# Fitting a minibinder to a MerR family regulator

A lone tryptophan sits near the N terminus of this target, a MerR family transcriptional regulator from an unclassified Frigoribacterium. It belongs to a site made largely of helices, where valines and leucines lie alongside glutamates and arginines.

Target sequence: MAWSTRELAELAGTTVESVRYYHQLGLLDEPERLGNGYMQYEVRHLVRLLQITRLTELGVPLAQIEAIVSTDDDPQGALRTIDAELAATIERLQRIRRELAAILQHGTSASLPEGFAEAGRDLSAADQSLLLI

Starting minibinder, 93 residues: SMRRRFLEFLLEIFEYIPGAEELREAAREALENPEEGLPEFLREHLGLTDEEVDEALRLIDEMDRHEEGSREYRRAMRRLFRILRRAFRRRRR

A model of the two together, with the target as the first chain:
């Protein structure tokens, strides 16, 4: 399958302006052009754009995105560091919610966190990559 | 068929996913009989619920009824890909 810039952006849930910006930053490779001059984005561009878009949604700085999406020495290590930081933040926020629930006493019921049993399980390389699409 | 085309698209994506050998093998197996293989692949290997499989197949049929590049085709493809992305995020080994 091949796409125009607009089609690529729509499929990835981003904008044409973002796609152009990522080209300027070198995060997204230039596609091949048809003999008529139209760009032909391919699956490899879609996968990369999905990765960039997802990491941006997670709040990853663009400088770190470059290291993760390039064929660097330890992209999985960078992701594990970010995941550990997020886990610590979640734990802190959940503690705050429990304290707030105690303050509210007779107010609206506070949601208590459940389902931590799956935390800490290592994801396969494929599962880690699929999370970024 | 559109089911064959969609399986080929998924297989192409999996070529860029490190460690996806089982997914690639399963997709190739599904390509031997796309009409029966695609629903099974979506449920068994991508973890779509029965409702998600039904919706995915409906969207594939909608894509088959419209011209590539049409608004209806692109909308259906976008919705279909959203279902897949949601399932990828849920996936367990």
């Amino acid at each position: 399958m091949a796409w125009s810039t607009r089609e690529l952006a729509e499929l990835a849930g981003t904008t044409v302006e973002s796609v152009r910006y990522y080209h300027q930053l070198g995060l997204l490779d230039e596609p091949e052009r048809l003999g008529n001059g139209y760009m032909q984005y391919e699956v490899r561009h879609l996968v990369r754009l999905l990765q960039i878009t997802r990491l941006t949604e997670l709040g990853v700085p663009l400088a770190q995105i470059e290291a993760i999406v390039s064929t660097d020495d330890d992209p999985q290590g960078a992701l594990r560091t970010i995941d550990a930081e997020l886990a610590a933040t979640i734990e802190r926020l959940q503690r705050i919610r429990r304290e707030l629930a105690a303050i509210l006493q007779h107010g609206t019921s506070a949601s208590l966190p459940e389902g931590f049993a799956e935390a800490g399980r290592d994801l396969s390389a494929a599962d880690q990559s699929l999370l970024l699409i | 068929s559109m089911r064959r085309r969609f399986l080929e698209f998924l297989l192409e994506i999996f070529e860029y996913i490190p460690g996806a050998e089982e997914l690639r093998e399963a997709a190739r197996e599904a390509l031997e009989n796309p009409e029966e293989g695609l629903p099974e692949f979506l449920r068994e290997h991508l973890g779509l619920t029965d409702e998600e499989v039904d919706e995915a197949l409906r969207l594939i049929d909608e894509m088959d009824r419209h011209e590539e590049g049409s608004r209806e085709y692109r909308r259906a493809m976008r919705r279909l890909f959203r279902i897949l992305r949601r399932a990828f995020r849920r996936r367990r080994r």

The structures and outcomes below were all computed, so they are plausible predictions that no measurement has confirmed.

Two binder helices made the starting interface. From helix 1, Phe9 lay against that tryptophan, the target's Trp3, and joined Glu12, Ile13 and Tyr16 around target Val43. Helix 5 contributed Arg74, Phe81, Arg85 and Arg89. Each mutant was built from and compared with the template, meaning the best design so far.

## 1. Y16G/I17H

Y16G/I17H scored far below the starting template. Binder Tyr16 had covered target Val43, Arg44 and Val47, while Ile17, in the following loop, had no regular partner. The mutant could not be placed reliably on the target. Glycine removes the ring and tends to loosen a helix, but either swap could have done the damage.

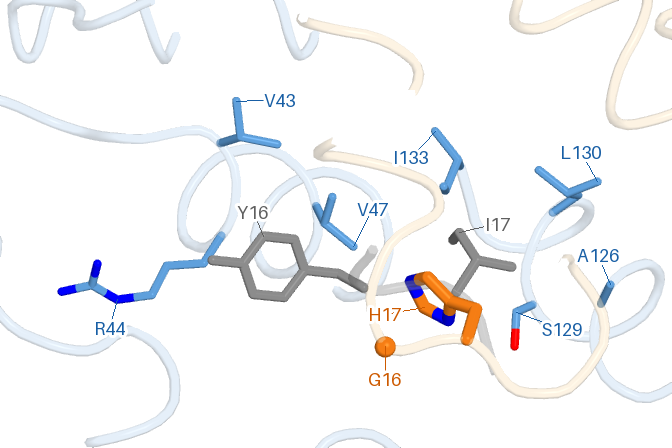
Y16G and I17H laid onto the template's pose, with old side chains in gray, new ones in orange and target residues, including Val43, Arg44 and Val47, in blue. Here and below, any dashes link polar atoms that lie close in one sampled model; the text follows the consensus of the predictions, so the two can differ.

## 2. Y16F/P18Y/R93T

Y16F/P18Y/R93T was predicted to bind much more weakly, and no convincing complex emerged. Phenylalanine kept the ring of binder Tyr16 and dropped only its hydroxyl. The binder's loop residues Pro18 and Arg93 had made no lasting contact with the target, so the contacts did not explain so large a loss.

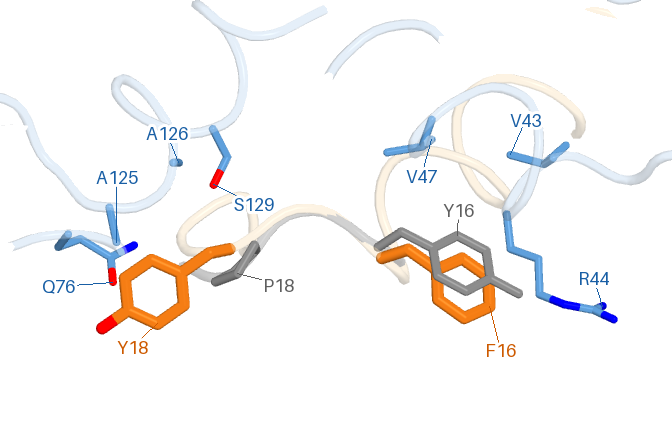
Y16F and P18Y overlaid on the template's pose, near target Val43, Arg44 and Val47.

## 3. F9W/E40R

With F9W/E40R, computed binding went down sharply, and the binder's position became uncertain. Its Phe9 had nestled among target Met1, Trp3, Val43 and Leu46, whereas Glu40, on binder helix 3, was outside the interface. Tryptophan may have been too large for that space, although it was not tested alone.

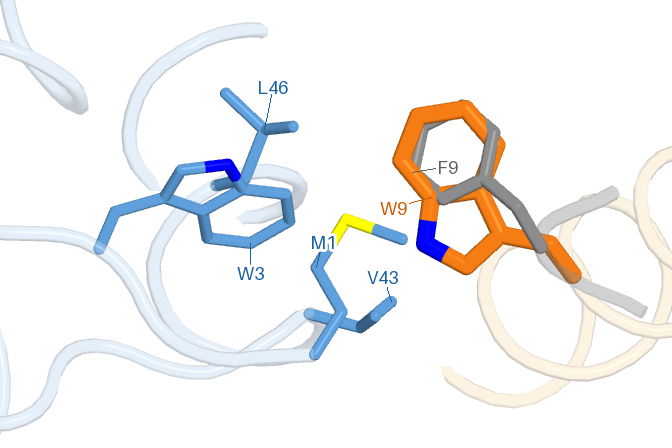
F9W with target Met1, Trp3, Val43 and Leu46.

## 4. Y16W/I17S/R78H

Y16W/I17S/R78H was far inferior by the score and gave no dependable docking. It enlarged the ring facing target Val43, Arg44 and Val47, made the adjoining binder loop more polar, and replaced an arginine that had only grazed target Glu10 and Leu11. Crowding and a less stable loop were both plausible causes.

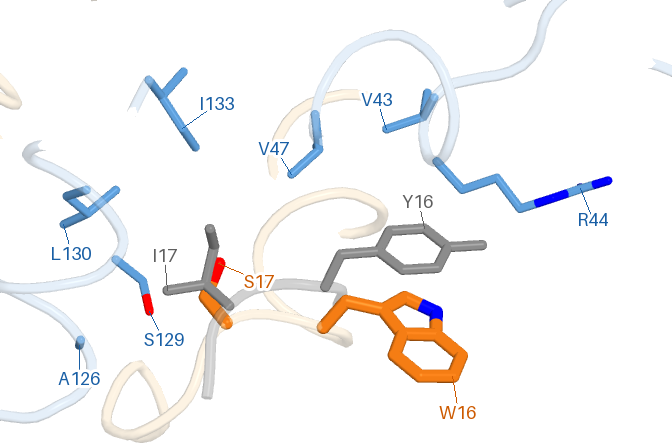
Y16W and I17S laid onto the template's pose, beside target Val43, Arg44 and Val47.

## 5. I17H/L31P/V53I

I17H/L31P/V53I scored far below the template, with no trustworthy bound arrangement. None of the three original binder residues had touched the target consistently. The cause may have lain in the binder's own fold: position 31 is in helix 2, and proline lacks the backbone hydrogen bond donor that a helix relies on.

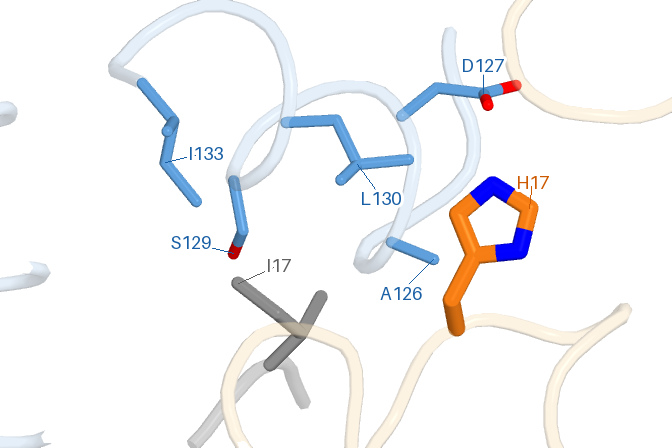
I17H superimposed on the template's pose, with target Ala126, Asp127, Ser129, Leu130 and Ile133.

## 6. F9W/I13W

Computed binding fell steeply for F9W/I13W. Binder Phe9 and Ile13 sat about one helical turn apart, both against target Val43, and with tryptophans in their place the complex could not be modelled with confidence. This second loss involving F9W fitted the idea of limited room at position 9, but said little about position 13 alone.

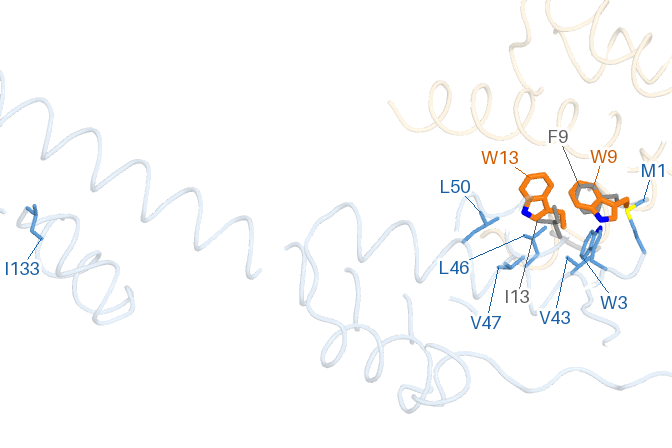
F9W and I13W among target Trp3, Val43, Leu46, Val47 and Leu50.

## 7. E12L/R74D/R93Y

E12L/R74D/R93Y was predicted to bind far more weakly, and its placement was unresolved. Binder Glu12 had leaned on target Val43, and Arg93 had no regular partner. Binder Arg74 had rested against target Glu7 and formed a salt bridge with Glu10, despite the target's Arg6 nearby. Aspartate there would face two acids, a likely but unproven source of repulsion.

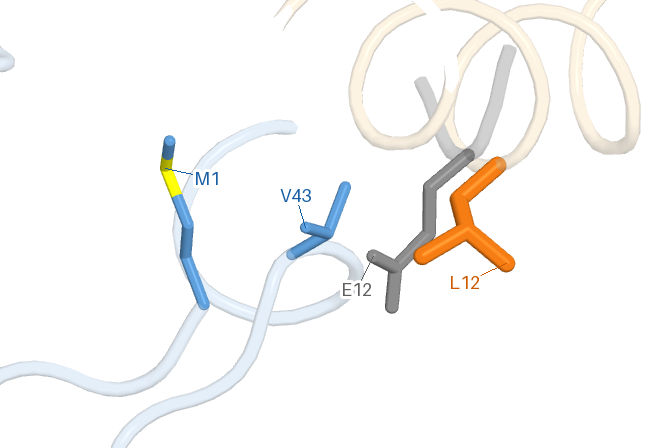
E12L laid onto the template's pose, next to target Met1 and Val43.

## 8. F9Y/R74D/F88I

F9Y/R74D/F88I was greatly inferior by the score, so the starting design remained the template. No reliable complex was found. Besides repeating the charge reversal at binder position 74, the mutant added a hydroxyl to the ring that had faced the target's nonpolar Val43 and Leu46. Binder Phe88 had made no persistent target contact, though it may have supported the fold.

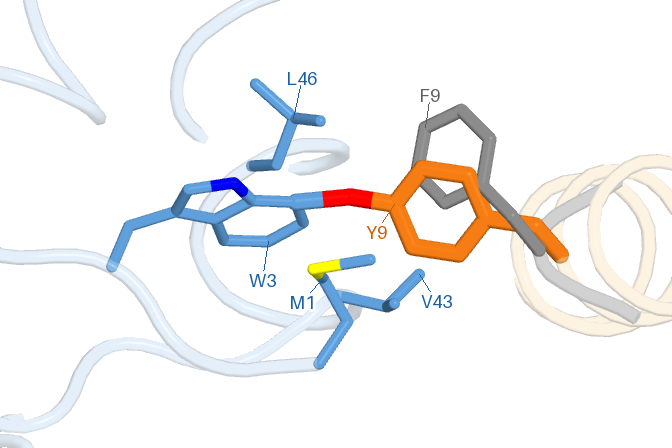
F9Y beside target Met1, Trp3, Val43 and Leu46.

## 9. I13F/M77F

I13F/M77F was predicted to bind much more tightly and became the new template. Binder Ile13 had reached only target Val43, but Phe13 spanned Val43, Val47 and Leu50. Binder Met77 had just brushed target Met1 and Leu11, whereas Phe77 pressed against both and against Trp3.

The binder also shifted on the site. Its Arg74 moved its salt bridge from target Glu10 to Glu7, and its Arg78 took over Glu10. The two rings probably filled nonpolar space that the smaller side chains had left open, though their separate shares could not be told apart.

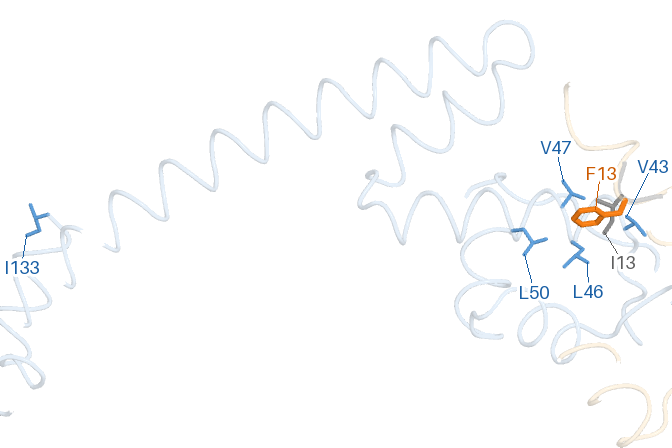
I13F with target Val43, Leu46, Val47 and Leu50.

## 10. Y16R/R85E

Y16R/R85E scored below the new template. Binder Arg16 still lay along target Arg44 and Val47, but lost the tyrosine's contact with Val43 and brought a positive charge next to another. Binder Arg85 had rested on target Leu50, while Glu85 only skimmed Leu11 and Leu50. Thinner packing at either position could have accounted for the drop.

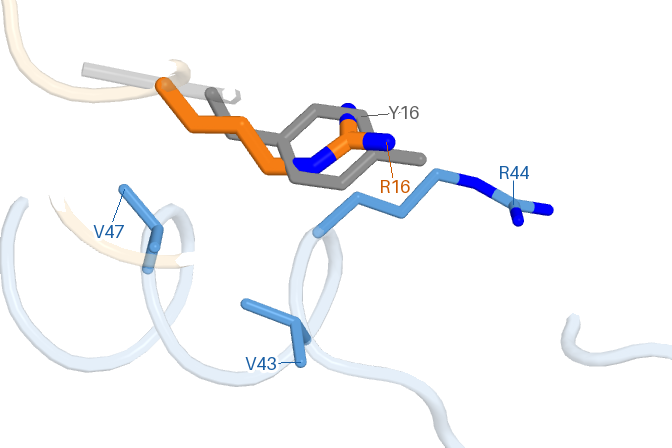
Y16R against target Val43, Arg44 and Val47.

## 11. F9I/F77I/R89D

Computed binding went far down with F9I/F77I/R89D, leaving no well-defined complex. Binder Phe9 and Phe77 had both touched target Met1 and Trp3, and the shorter, branched isoleucine probably could not stand in for a flat ring. R89D also put an acid where the binder had formed a salt bridge with target Glu57, albeit close to the like-charged Arg54. Any of the three could have contributed.

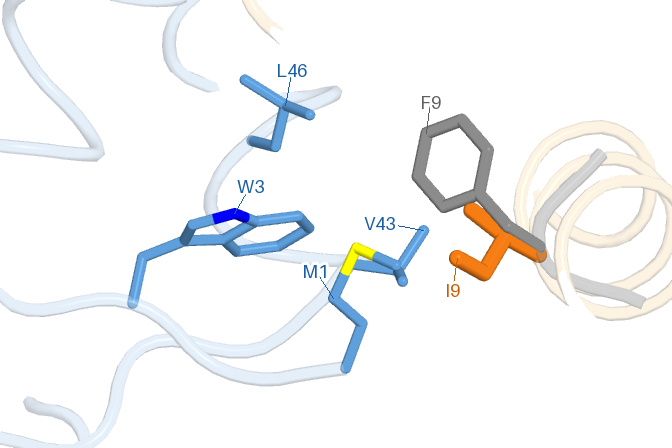
F9I overlaid on the template's pose, with target Met1, Trp3, Val43 and Leu46.

## 12. E12K/R85V

E12K/R85V scored about level with the template and was not kept. Binder Lys12 leaned on target Val43 as the glutamate had, suggesting that the side chain's carbon stem mattered more than its charge. Binder Val85 kept only a glancing contact with target Leu50. Unless the swaps offset each other, close packing at position 85 was dispensable.

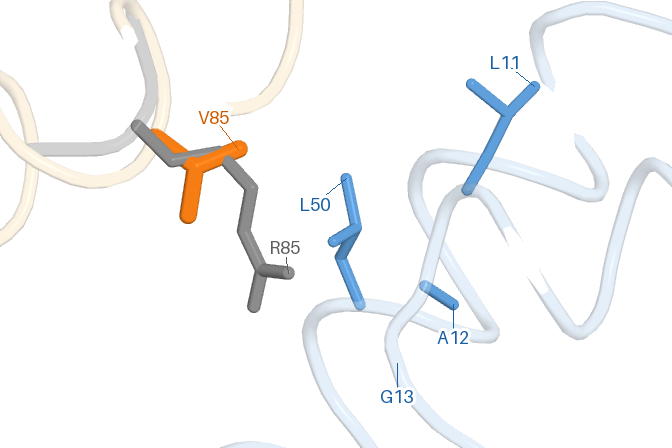
R85V near target Leu11, Ala12, Gly13 and Leu50.

## 13. M2E/R91A/R92G

M2E/R91A/R92G was superior by the score, and all three swaps entered the template. None of these positions, near the binder's two ends, held a steady target contact before or after. Elsewhere, binder Arg85 gained a hydrogen bond to the backbone of target Ala12. Trimming the positive charge of the arginine-rich ends may have helped indirectly, but the contacts did not settle the cause.

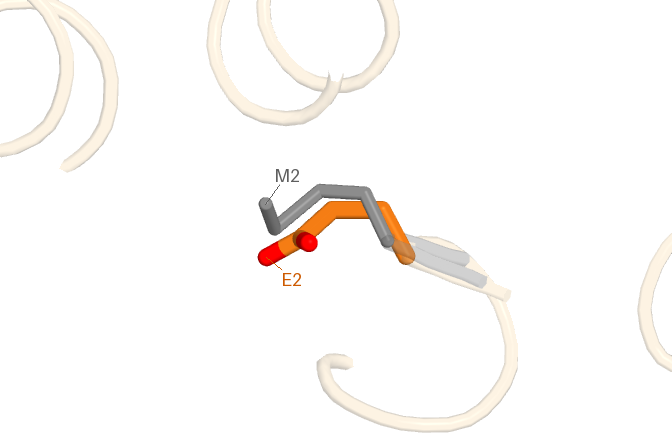
M2E, with no target residue close enough to be drawn.

## 14. I17M/H45E

I17M/H45E left computed binding about where it was, and the template stayed. Methionine at binder position 17 grazed target Val47 just as isoleucine had, and position 45 remained off the interface. Binder Arg85 moved its hydrogen bond from the backbone of target Ala12 to that of Leu11, apparently an even trade.

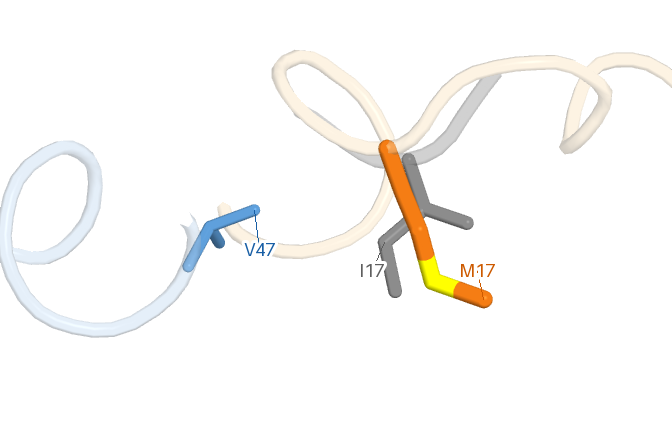
I17M beside target Val47.

## 15. N33D/E40R/V53L

N33D/E40R/V53L was roughly equal by the score and was set aside. None of the swapped residues engaged the target, though binder Tyr73 picked up target Met1 and binder Arg85 lost its packing against target Ala12. That E40R was tolerated here pointed toward F9W as the trouble in mutant 3, although the template had since changed.

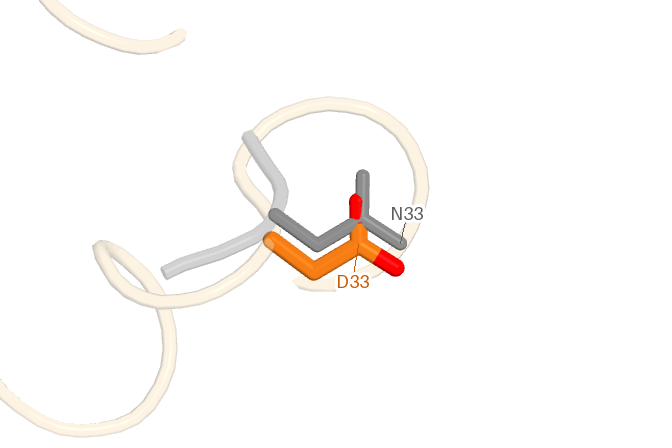
N33D, with no target residue near enough to show.

## 16. I17M/N33D

I17M/N33D was predicted to bind about as tightly as the template, which was retained. Binder Met17 again only brushed target Val47, and Asp33 sat in a binder loop without a target partner. The hydrogen bond from binder Arg85 again switched from target Ala12 to Leu11, with no evident benefit.

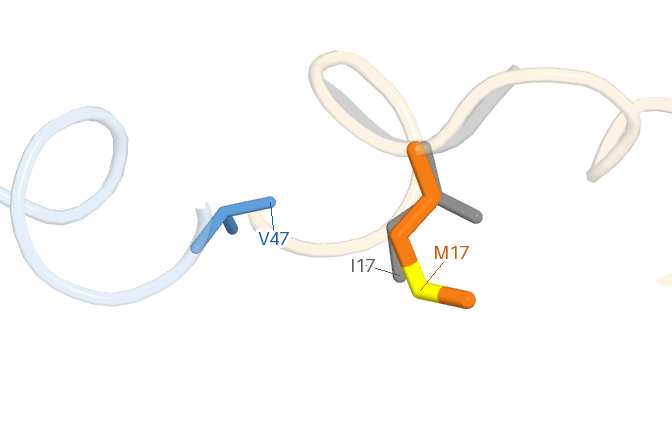
I17M with target Val47 alongside.

## 17. I17M/V53L

I17M/V53L scored on a par with the template and was not adopted. Leu53, on binder helix 4, stayed out of the interface, while binder Met17 kept its light touch on target Val47 and binder Arg85 made the same backbone switch. Both swaps exchanged one nonpolar side chain for another, which these positions seemed to tolerate.

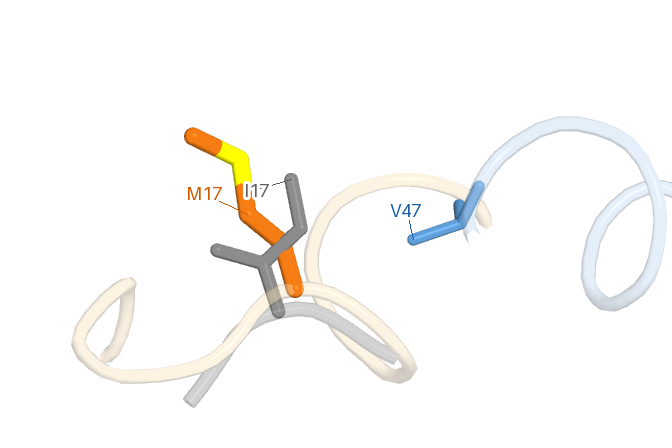
I17M and the neighbouring target Val47.

## The final design

The best design was mutant 13, which carried M2E/I13F/M77F/R91A/R92G and was predicted to bind far more tightly than the start.

Final sequence: SERRRFLEFLLEFFEYIPGAEELREAAREALENPEEGLPEFLREHLGLTDEEVDEALRLIDEMDRHEEGSREYRRAFRRLFRILRRAFRRAGR

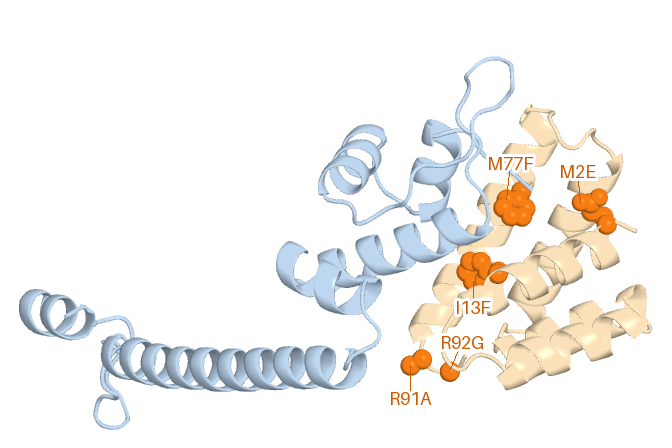
The whole final complex, with the target in pale blue, the binder in pale orange and the side chains that differ from the start as orange spheres.

## What this target wants from a binder

The predictions favored aromatic rings spread over the target's nonpolar patch. On binder helix 1, Phe9 met target Trp3 and Val43; Phe13 covered target Val43, Leu46, Val47 and Leu50; and Tyr16 lay over target Val43, Arg44 and Val47. On binder helix 5, Phe77 met target Met1, Trp3 and Leu11, while Phe81, never swapped, bridged target Leu11, Leu46 and Leu50. The largest gain came from placing phenylalanine at positions 13 and 77 together.

Around that core, the predictions favored positive side chains opposite the target's acids: binder Arg74, Arg78 and Arg89 paired with target Glu7, Glu10 and Glu57, respectively. Binder positions 12 and 85 looked more forgiving, and the arginines at 91 and 92 were not needed.

The warnings were less certain, because every mutant combined swaps. Computed binding went down in all designs that replaced binder Phe9 or Tyr16, even with another aromatic residue. It also fell in those with aspartate at 74 or 89, isoleucine at 77, a polar residue at 17, or proline in helix 2, so the predictions favored avoiding those choices.